The target was a type II toxin-antitoxin system RelE/ParE family toxin from Segatella copri.

Target sequence: MEIKITWSTLAKQQLKDIGQYVADNFGERTANKSLERIVKKVNSLYVFPESGSFDKKYSTDSYTVRHLTIHPNVVYYIQFANQITIMAVAHEKQSPQTVSSMITRFIEHHTK

Starting minibinder sequence: SLEEILKDLLKVLDEVKGDTPKARKVRRLAEEALRTGNEQEMAPKIRNHLIILATQVDPDENPGIVGEDAERGARVHKKLRSVLFRILFAEN

The predicted pose of the binder on its target:
């Protein structure tokens, strides 16, 4: 069964914000390379969809939540059957409460 | 629009050195999407293959690419990367 990967609106905006921050501090070439590394790591999920670290507190019998680390960023994704959604791209030092709020709001919105 | 982005991609592919299998694959997918009007449906697959092609032409990832080939590779890589992010941000 073929894996499908989609990006949430929040995750796309977070990529744009990361790119702007890195461009402002380290230059546009560095920003684009950083974003490329994130997208390449996410694309590996087409082959290895379960390669991310398991997030027990958000996962259920119906779907799994995992994360990939591309220092200093963390990508959180949810998998339901053959569908993967990139829910958020956070900084590894963002508060656990901020990360939890983003994940639980996404799940509540998409699992009624 | 994805239509405009994929038309731009085809122009950038004309600048890729050599007739590599990945370049042919990306071109075929882009042409099929434009012909059938299935740009949104096909965008994720095009994006997946495009990132592989972009890596192949990047002299930073391929130290054996030197001289004028490295300069061309860097220019083409920058254009392919721009198209990649335009596709990602235009997908539903």
């Amino acid at each position: 069964m073929e894996i499908k990967i989609t990006w949430s609106t929040l995750a796309k905006q977070q990529l744009k914000d990361i790119g702007q921050y890195v461009a402002d501090n380290f230059g546009e070439r560095t920003a684009n390379k950083s974003l490329e590394r994130i997208v390449k790591k996410v694309n590996s999920l087409y082959v290895f969809p379960e390669s991310g670290s398991f997030d027990k507190k958000y996962s259920t019998d119906s779907y799994t939540v995992r994360h990939l680390t591309i220092h200093p960023n963390v990508v959180y994704y949810i998998q339901f059957a053959n569908q993967i959604t990139i829910m958020a791209v956070a900084h590894e030092k963002q508060s656990p409460q901020t990360v939890s709020s983003m994940i639980t709001r996404f799940i509540e919105h998409h699992t009624k | 629009s994805l239509e405009e982005i994929l038309k731009d991609l085809l122009k950038v592919l004309d600048e890729v050195k050599g007739d590599t299998p990945k370049a042919r694959k990306v071109r075929r997918l882009a042409e099929e999407a434009l012909r059938t009007g299935n740009e949104q449906e096909m965008a994720p697959k095009i994006r997946n293959h495009l990132i592989i092609l972009a890596t192949q032409v990047d002299p930073d990832e391929n130290p054996g690419i030197v001289g004028e080939d490295a300069e061309r590779g860097a220019r083409v890589h920058k254009k392919l990367r721009s198209v990649l992010f335009r596709i990602l941000f235009a997908e539903n």

All structures and outcomes described here were computed, and none was measured in an experiment.

The first mutant carried N48K, in helix 3 of the binder, where Asn48 hydrogen-bonded to the target's Asn43 and rested against its Tyr46. With this substitution, affinity for the target was predicted to fall sharply. No reliable binding arrangement emerged, so the starting sequence remained the working design. A long, charged lysine probably could not reproduce the hydrogen-bond geometry of the short, neutral amide.

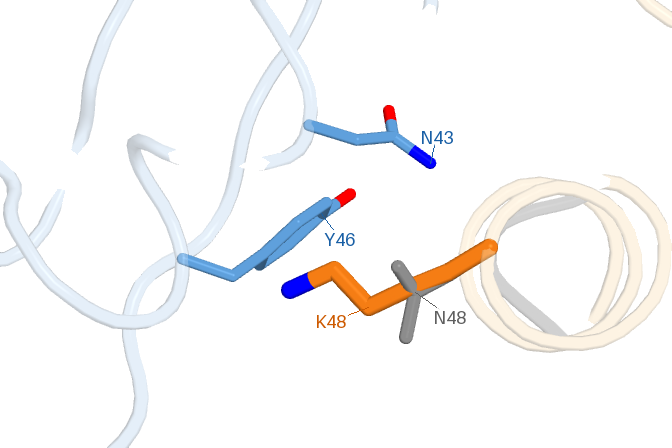
N48K overlaid on the earlier pose, with the old side chain in gray, the new one in orange, and target residues Asn43 and Tyr46 in blue. Dashes in these pictures mark polar contacts in a single prediction; only those that persist from model to model count as bonds in the text.

The substitution P44E replaced a helix 3 proline that only grazed the target's Tyr46. The predicted verdict was a severe impairment. The mutant could not be placed on the target with confidence and was dropped. So light a contact hardly explained the loss, although proline's rigid ring may have helped shape this part of the binder.

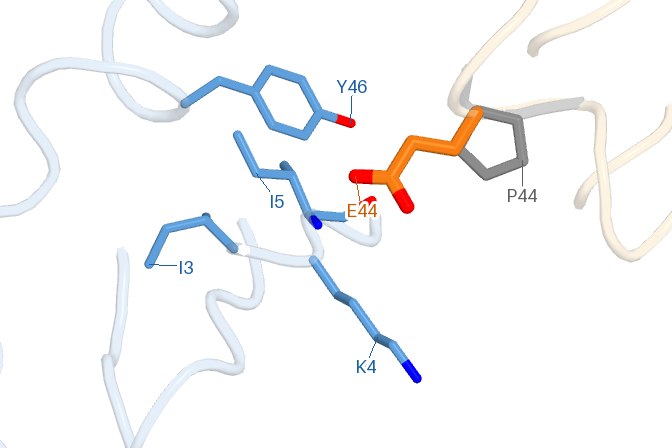
P44E overlaid on the earlier pose, near target residues Ile3, Lys4, Ile5 and Tyr46.

In a binder loop, D60R reversed the charge of Asp60, which formed a salt bridge with the target's Arg29. What this did, basically, was leave predicted binding about where it was. Arg60 sat near the target's similarly charged Lys33, and the binder's Asp58 lost its salt bridge to that lysine. These changes looked unfavorable, yet carried no evident cost. The working design kept Asp60.

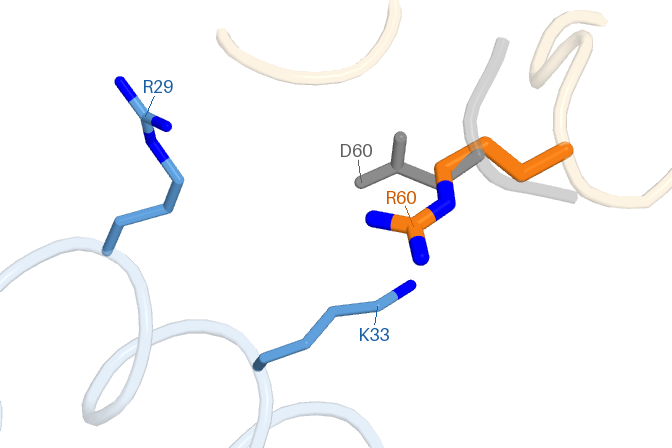
D60R, with target residues Arg29 and Lys33.

D60E kept the negative charge that paired Asp60 with the target's Arg29 but lengthened the side chain by one methylene group. Edited this way, the binder was expected to bind more strongly. Glu60 formed salt bridges with both Arg29 and Lys33 of the target, suggesting that the extra reach made better use of this basic patch. D60E entered the working design.

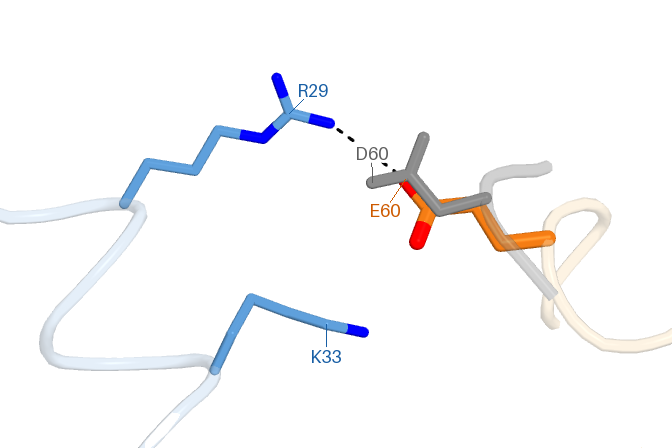
D60E, with target residues Arg29 and Lys33.

P44E was then tried alongside Glu60, in a design where Pro44 lightly brushed the target's Ile5 and Tyr46. With glutamate in its place, computed affinity dropped steeply. Again there was no dependable model of the complex, and Pro44 was retained. The longer acid in the loop apparently could not make up for whatever the proline provided.

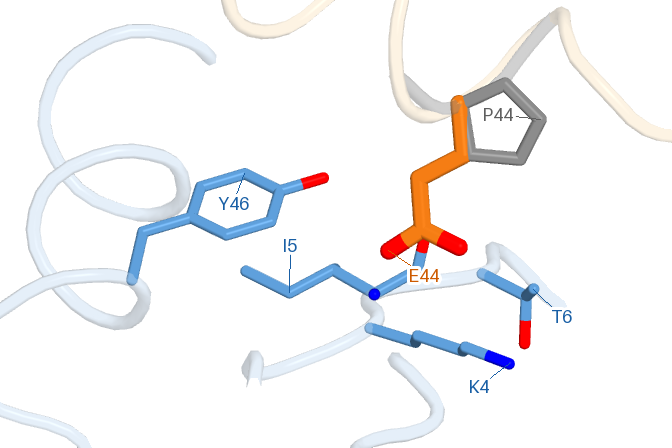
P44E superimposed on the earlier pose, beside target residues Lys4, Ile5, Thr6 and Tyr46.

N48K was also made in the Glu60 design, whose Asn48 still hydrogen-bonded to the target's Asn43 and lay against its Tyr46. The forecast for binding was a large setback. The mutant's position on the target was uncertain, and it was discarded. The repeated result suggested that this site suited a compact amide much better than a flexible, positive side chain.

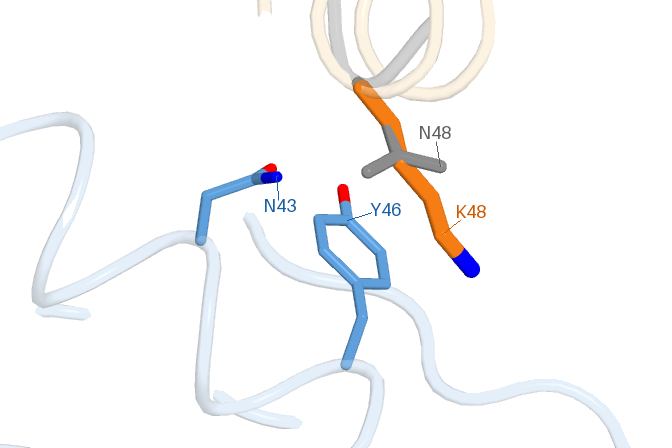
N48K superimposed on the earlier pose, beside target residues Asn43 and Tyr46.

In helix 4, L88F put an aromatic ring in place of a leucine that leaned on the target's Trp7. Its effect was to reduce predicted binding. Phe88 reached the target's Trp7, Lys12 and Leu15, and the binder's Phe85 gained contact with target Val39. In helix 3, however, Arg47 lost its hydrogen bond to the backbone of target Ile5, and Ile51 lost its packing against target Asn43. The bulkier ring may have gained its contacts at the expense of that helix. Leu88 stayed.

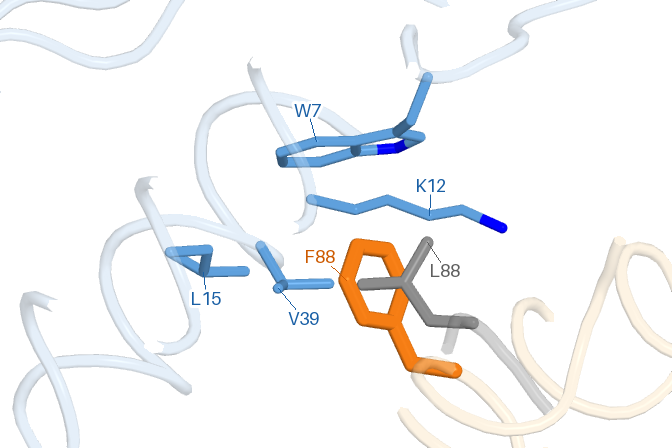
L88F, with target residues Trp7, Lys12, Leu15 and Val39.

The next mutant carried L84Y, at a helix 4 leucine that scarcely reached the target's Val39. With this change, the binder was predicted to hold the target far more strongly. Tyr84 packed against Val39, as did the neighboring Phe85, and the binder's Phe89 gained contact with target Lys12, although its Ile51 lost contact with target Lys40. The ring probably filled space that leucine had left open beside the hydrophobic valine. L84Y joined D60E in the working design.

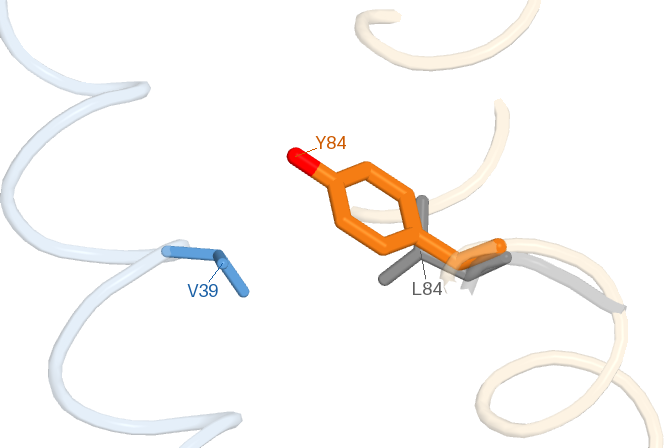
L84Y, with target residue Val39.

Y84R exchanged that tyrosine, seated against the target's Val39, for arginine. Affinity was expected to decrease greatly as a result. No trustworthy bound structure was obtained, and Tyr84 was kept. Arginine had plenty of length, but its charged tip was probably a poor partner for a nonpolar valine.

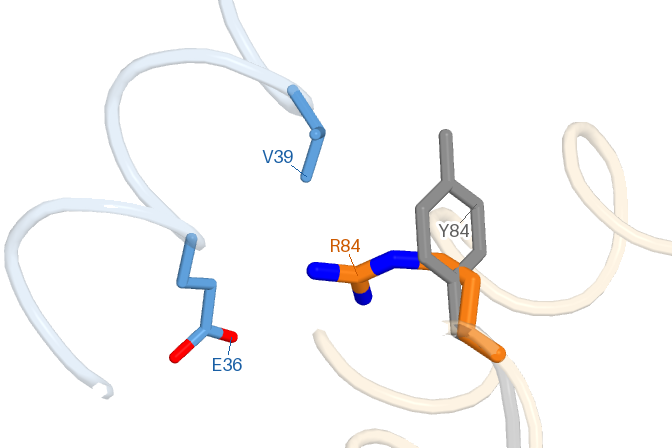
Y84R overlaid on the earlier pose, near target residues Glu36 and Val39.

P44R altered Pro44, which in the working design now touched the target's Lys4 and made a backbone hydrogen bond to its Tyr46. The modelled result was a major loss of binding. The binder adopted a different pose, with Arg44 lying against the target's Glu36 and forming a salt bridge to it. That attractive pairing belonged to another arrangement and so added nothing to the existing one. Since both charges had fared poorly at position 44, proline's compact, uncharged ring was probably what mattered.

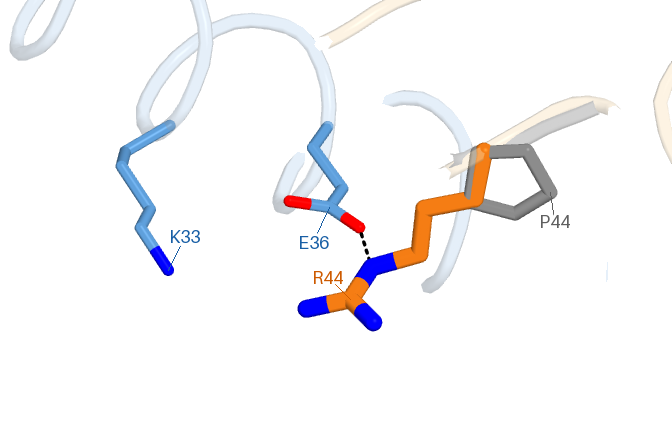
P44R, with the old binder laid onto the new pose and target residues Lys33 and Glu36 drawn.

L88F was next made in the design containing Tyr84, where Leu88 still rested on the target's Trp7. What it did here was weaken predicted binding considerably. Phe88 again contacted the target's Trp7, Lys12 and Leu15, and the binder's Phe85 picked up target Glu36. Meanwhile, the binder's Asn48 switched its hydrogen bond from target Asn43 to Tyr46, its Lys45 lost a salt bridge to target Glu2, and its Arg47 let go of the target's Ile5 backbone. Extra bulk at position 88 again seemed to unsettle helix 3, and the mutant was set aside.

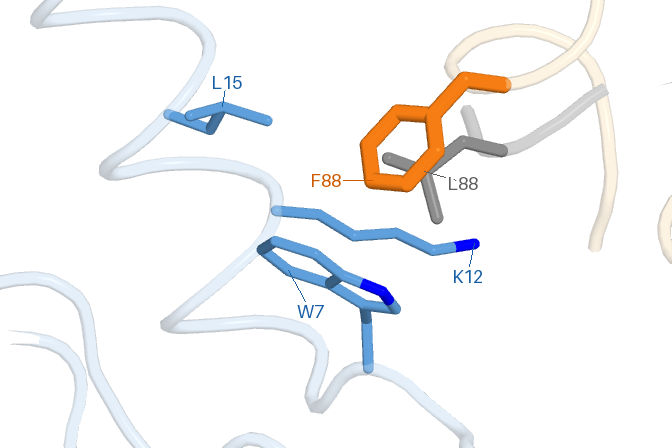
L88F, with target residues Trp7, Lys12 and Leu15.

At the binder's C-terminus, N92Y replaced an asparagine in marginal contact with the target's Lys12. So modified, the binder was expected to bind less strongly. Tyr92 made only the same glancing contact, which left the decline unexplained. Asn92 remained in the working design.

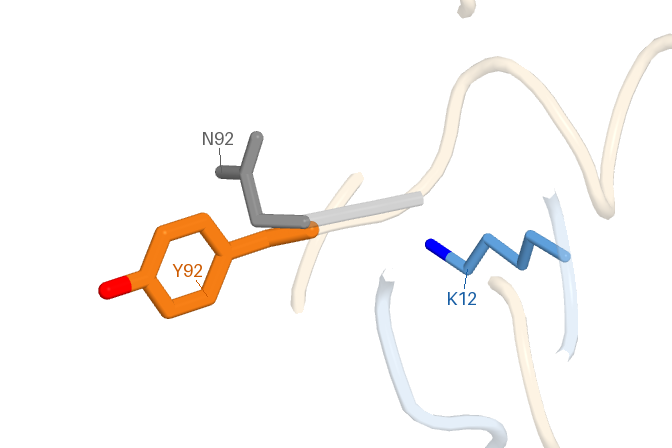
N92Y, with target residue Lys12.

F89Q placed a polar amide in helix 4, where Phe89 lay against the target's Lys12, Leu15 and Lys16. On this substitution, computed affinity fell a long way. The mutant had no well-defined place on the target and was not kept. Phenylalanine had probably covered the leucine and the hydrocarbon stems of the lysines, a nonpolar surface that glutamine would match poorly.

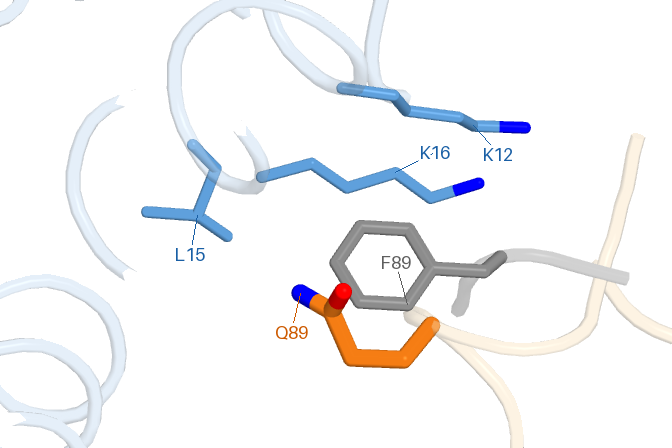
F89Q overlaid on the earlier pose, near target residues Lys12, Leu15 and Lys16.

F85H changed another helix 4 phenylalanine, this one nestled against the target's Leu35 and Val39. The prediction was a heavy blow to binding. The complex could not be modelled with confidence, so Phe85 stayed. Histidine preserved an aromatic ring, but a smaller and more polar one that likely suited these aliphatic side chains less well.

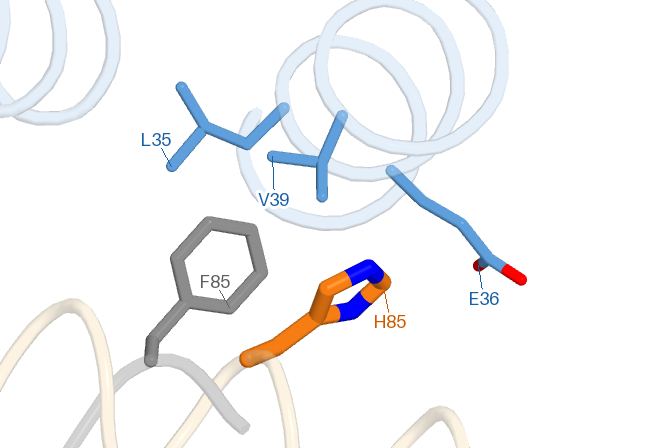
F85H, with target residues Leu35, Glu36 and Val39.

Back in helix 3, I51L swapped an isoleucine that touched the target's Asn43 for its isomer. With leucine there, the binder was predicted to bind more tightly. Leu51 kept the contact with Asn43 and also reached the target's Val39 and Lys40. Moving the side-chain branch one carbon farther from the backbone apparently improved the fit without adding volume. I51L was carried forward with D60E and L84Y.

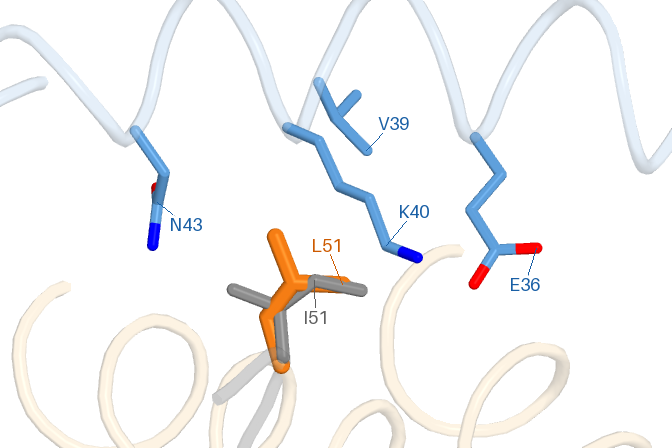
I51L, with target residues Glu36, Val39, Lys40 and Asn43.

E91W introduced tryptophan into the binder's C-terminal loop, where Glu91 made a backbone hydrogen bond to the target's Lys12. In essence, it cut predicted binding substantially. Trp91 kept that bond and packed against the target's Thr6, Trp7 and Lys12, but the binder's Arg47 lost its hydrogen bond to the backbone of target Ile5. As with L88F, added bulk near Trp7 may have disturbed helix 3, and removing an acid near a lysine may also have contributed. Glu91 was retained.

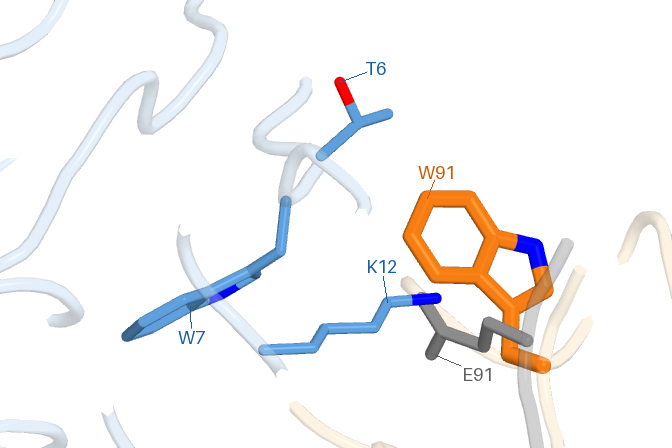
E91W, with target residues Thr6, Trp7 and Lys12.

Y84W enlarged the ring of Tyr84, which sat against the target's Val39. With tryptophan there, affinity was predicted to decrease markedly. Trp84 still contacted Val39, and the binder's Pro44 and Leu88 gained backbone hydrogen bonds to target Tyr46 and Lys12, respectively, while its Phe89 lost contact with target Leu15. These shifts did not clearly account for so large a drop. Perhaps tyrosine fitted a space that leucine underfilled and tryptophan crowded. The working design was unchanged.

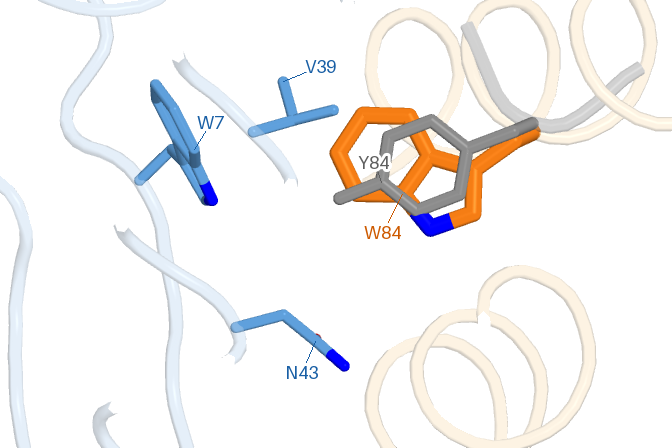
Y84W, with target residues Trp7, Val39 and Asn43.

The best design overall combined I51L, D60E and L84Y. Its interface was modelled with confidence, and it was predicted to bind far better than the starting minibinder.

Final sequence: SLEEILKDLLKVLDEVKGDTPKARKVRRLAEEALRTGNEQEMAPKIRNHLLILATQVDPEENPGIVGEDAERGARVHKKLRSVYFRILFAEN

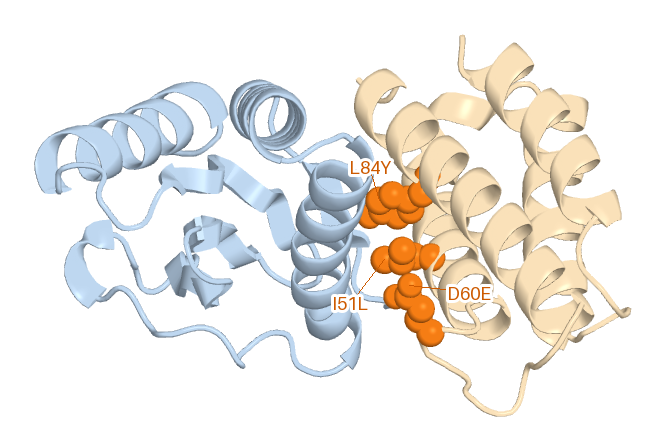
The whole final complex, with the target in pale blue, the binder in pale orange, and the side chains changed by I51L, D60E and L84Y as orange spheres.

Taken together, the predictions favored a binder with a closely fitted hydrophobic face on helix 4. That meant tyrosine at position 84 against the target's Val39, phenylalanine at 85 against its Leu35 and Val39, leucine at 88 against its Trp7, and phenylalanine at 89 across its Lys12, Leu15 and Lys16. On helix 3, they favored proline at 44, a short amide at 48 to hydrogen-bond with the target's Asn43, and leucine at 51 to reach its Val39, Lys40 and Asn43.

In the loop, glutamate was preferred at position 60, facing the target's Arg29 and Lys33, although only the Lys33 salt bridge persisted in the final model. That model also paired the binder's Glu61 with target Lys40, and its His77 and Arg81 with target Glu36, but these positions were never varied.

The predictions argued against charged replacements at 44, lysine at 48, arginine or tryptophan at 84, more polar side chains at 85 and 89, and aromatic rings at 88, 91 and 92. Larger residues near the target's Trp7 repeatedly came with the loss of the hydrogen bond from the binder's Arg47 to the target's Ile5 backbone, so the favored designs were those that improved packing around Val39 while keeping the hydrogen bonds of Arg47 and Asn48 on helix 3 in place.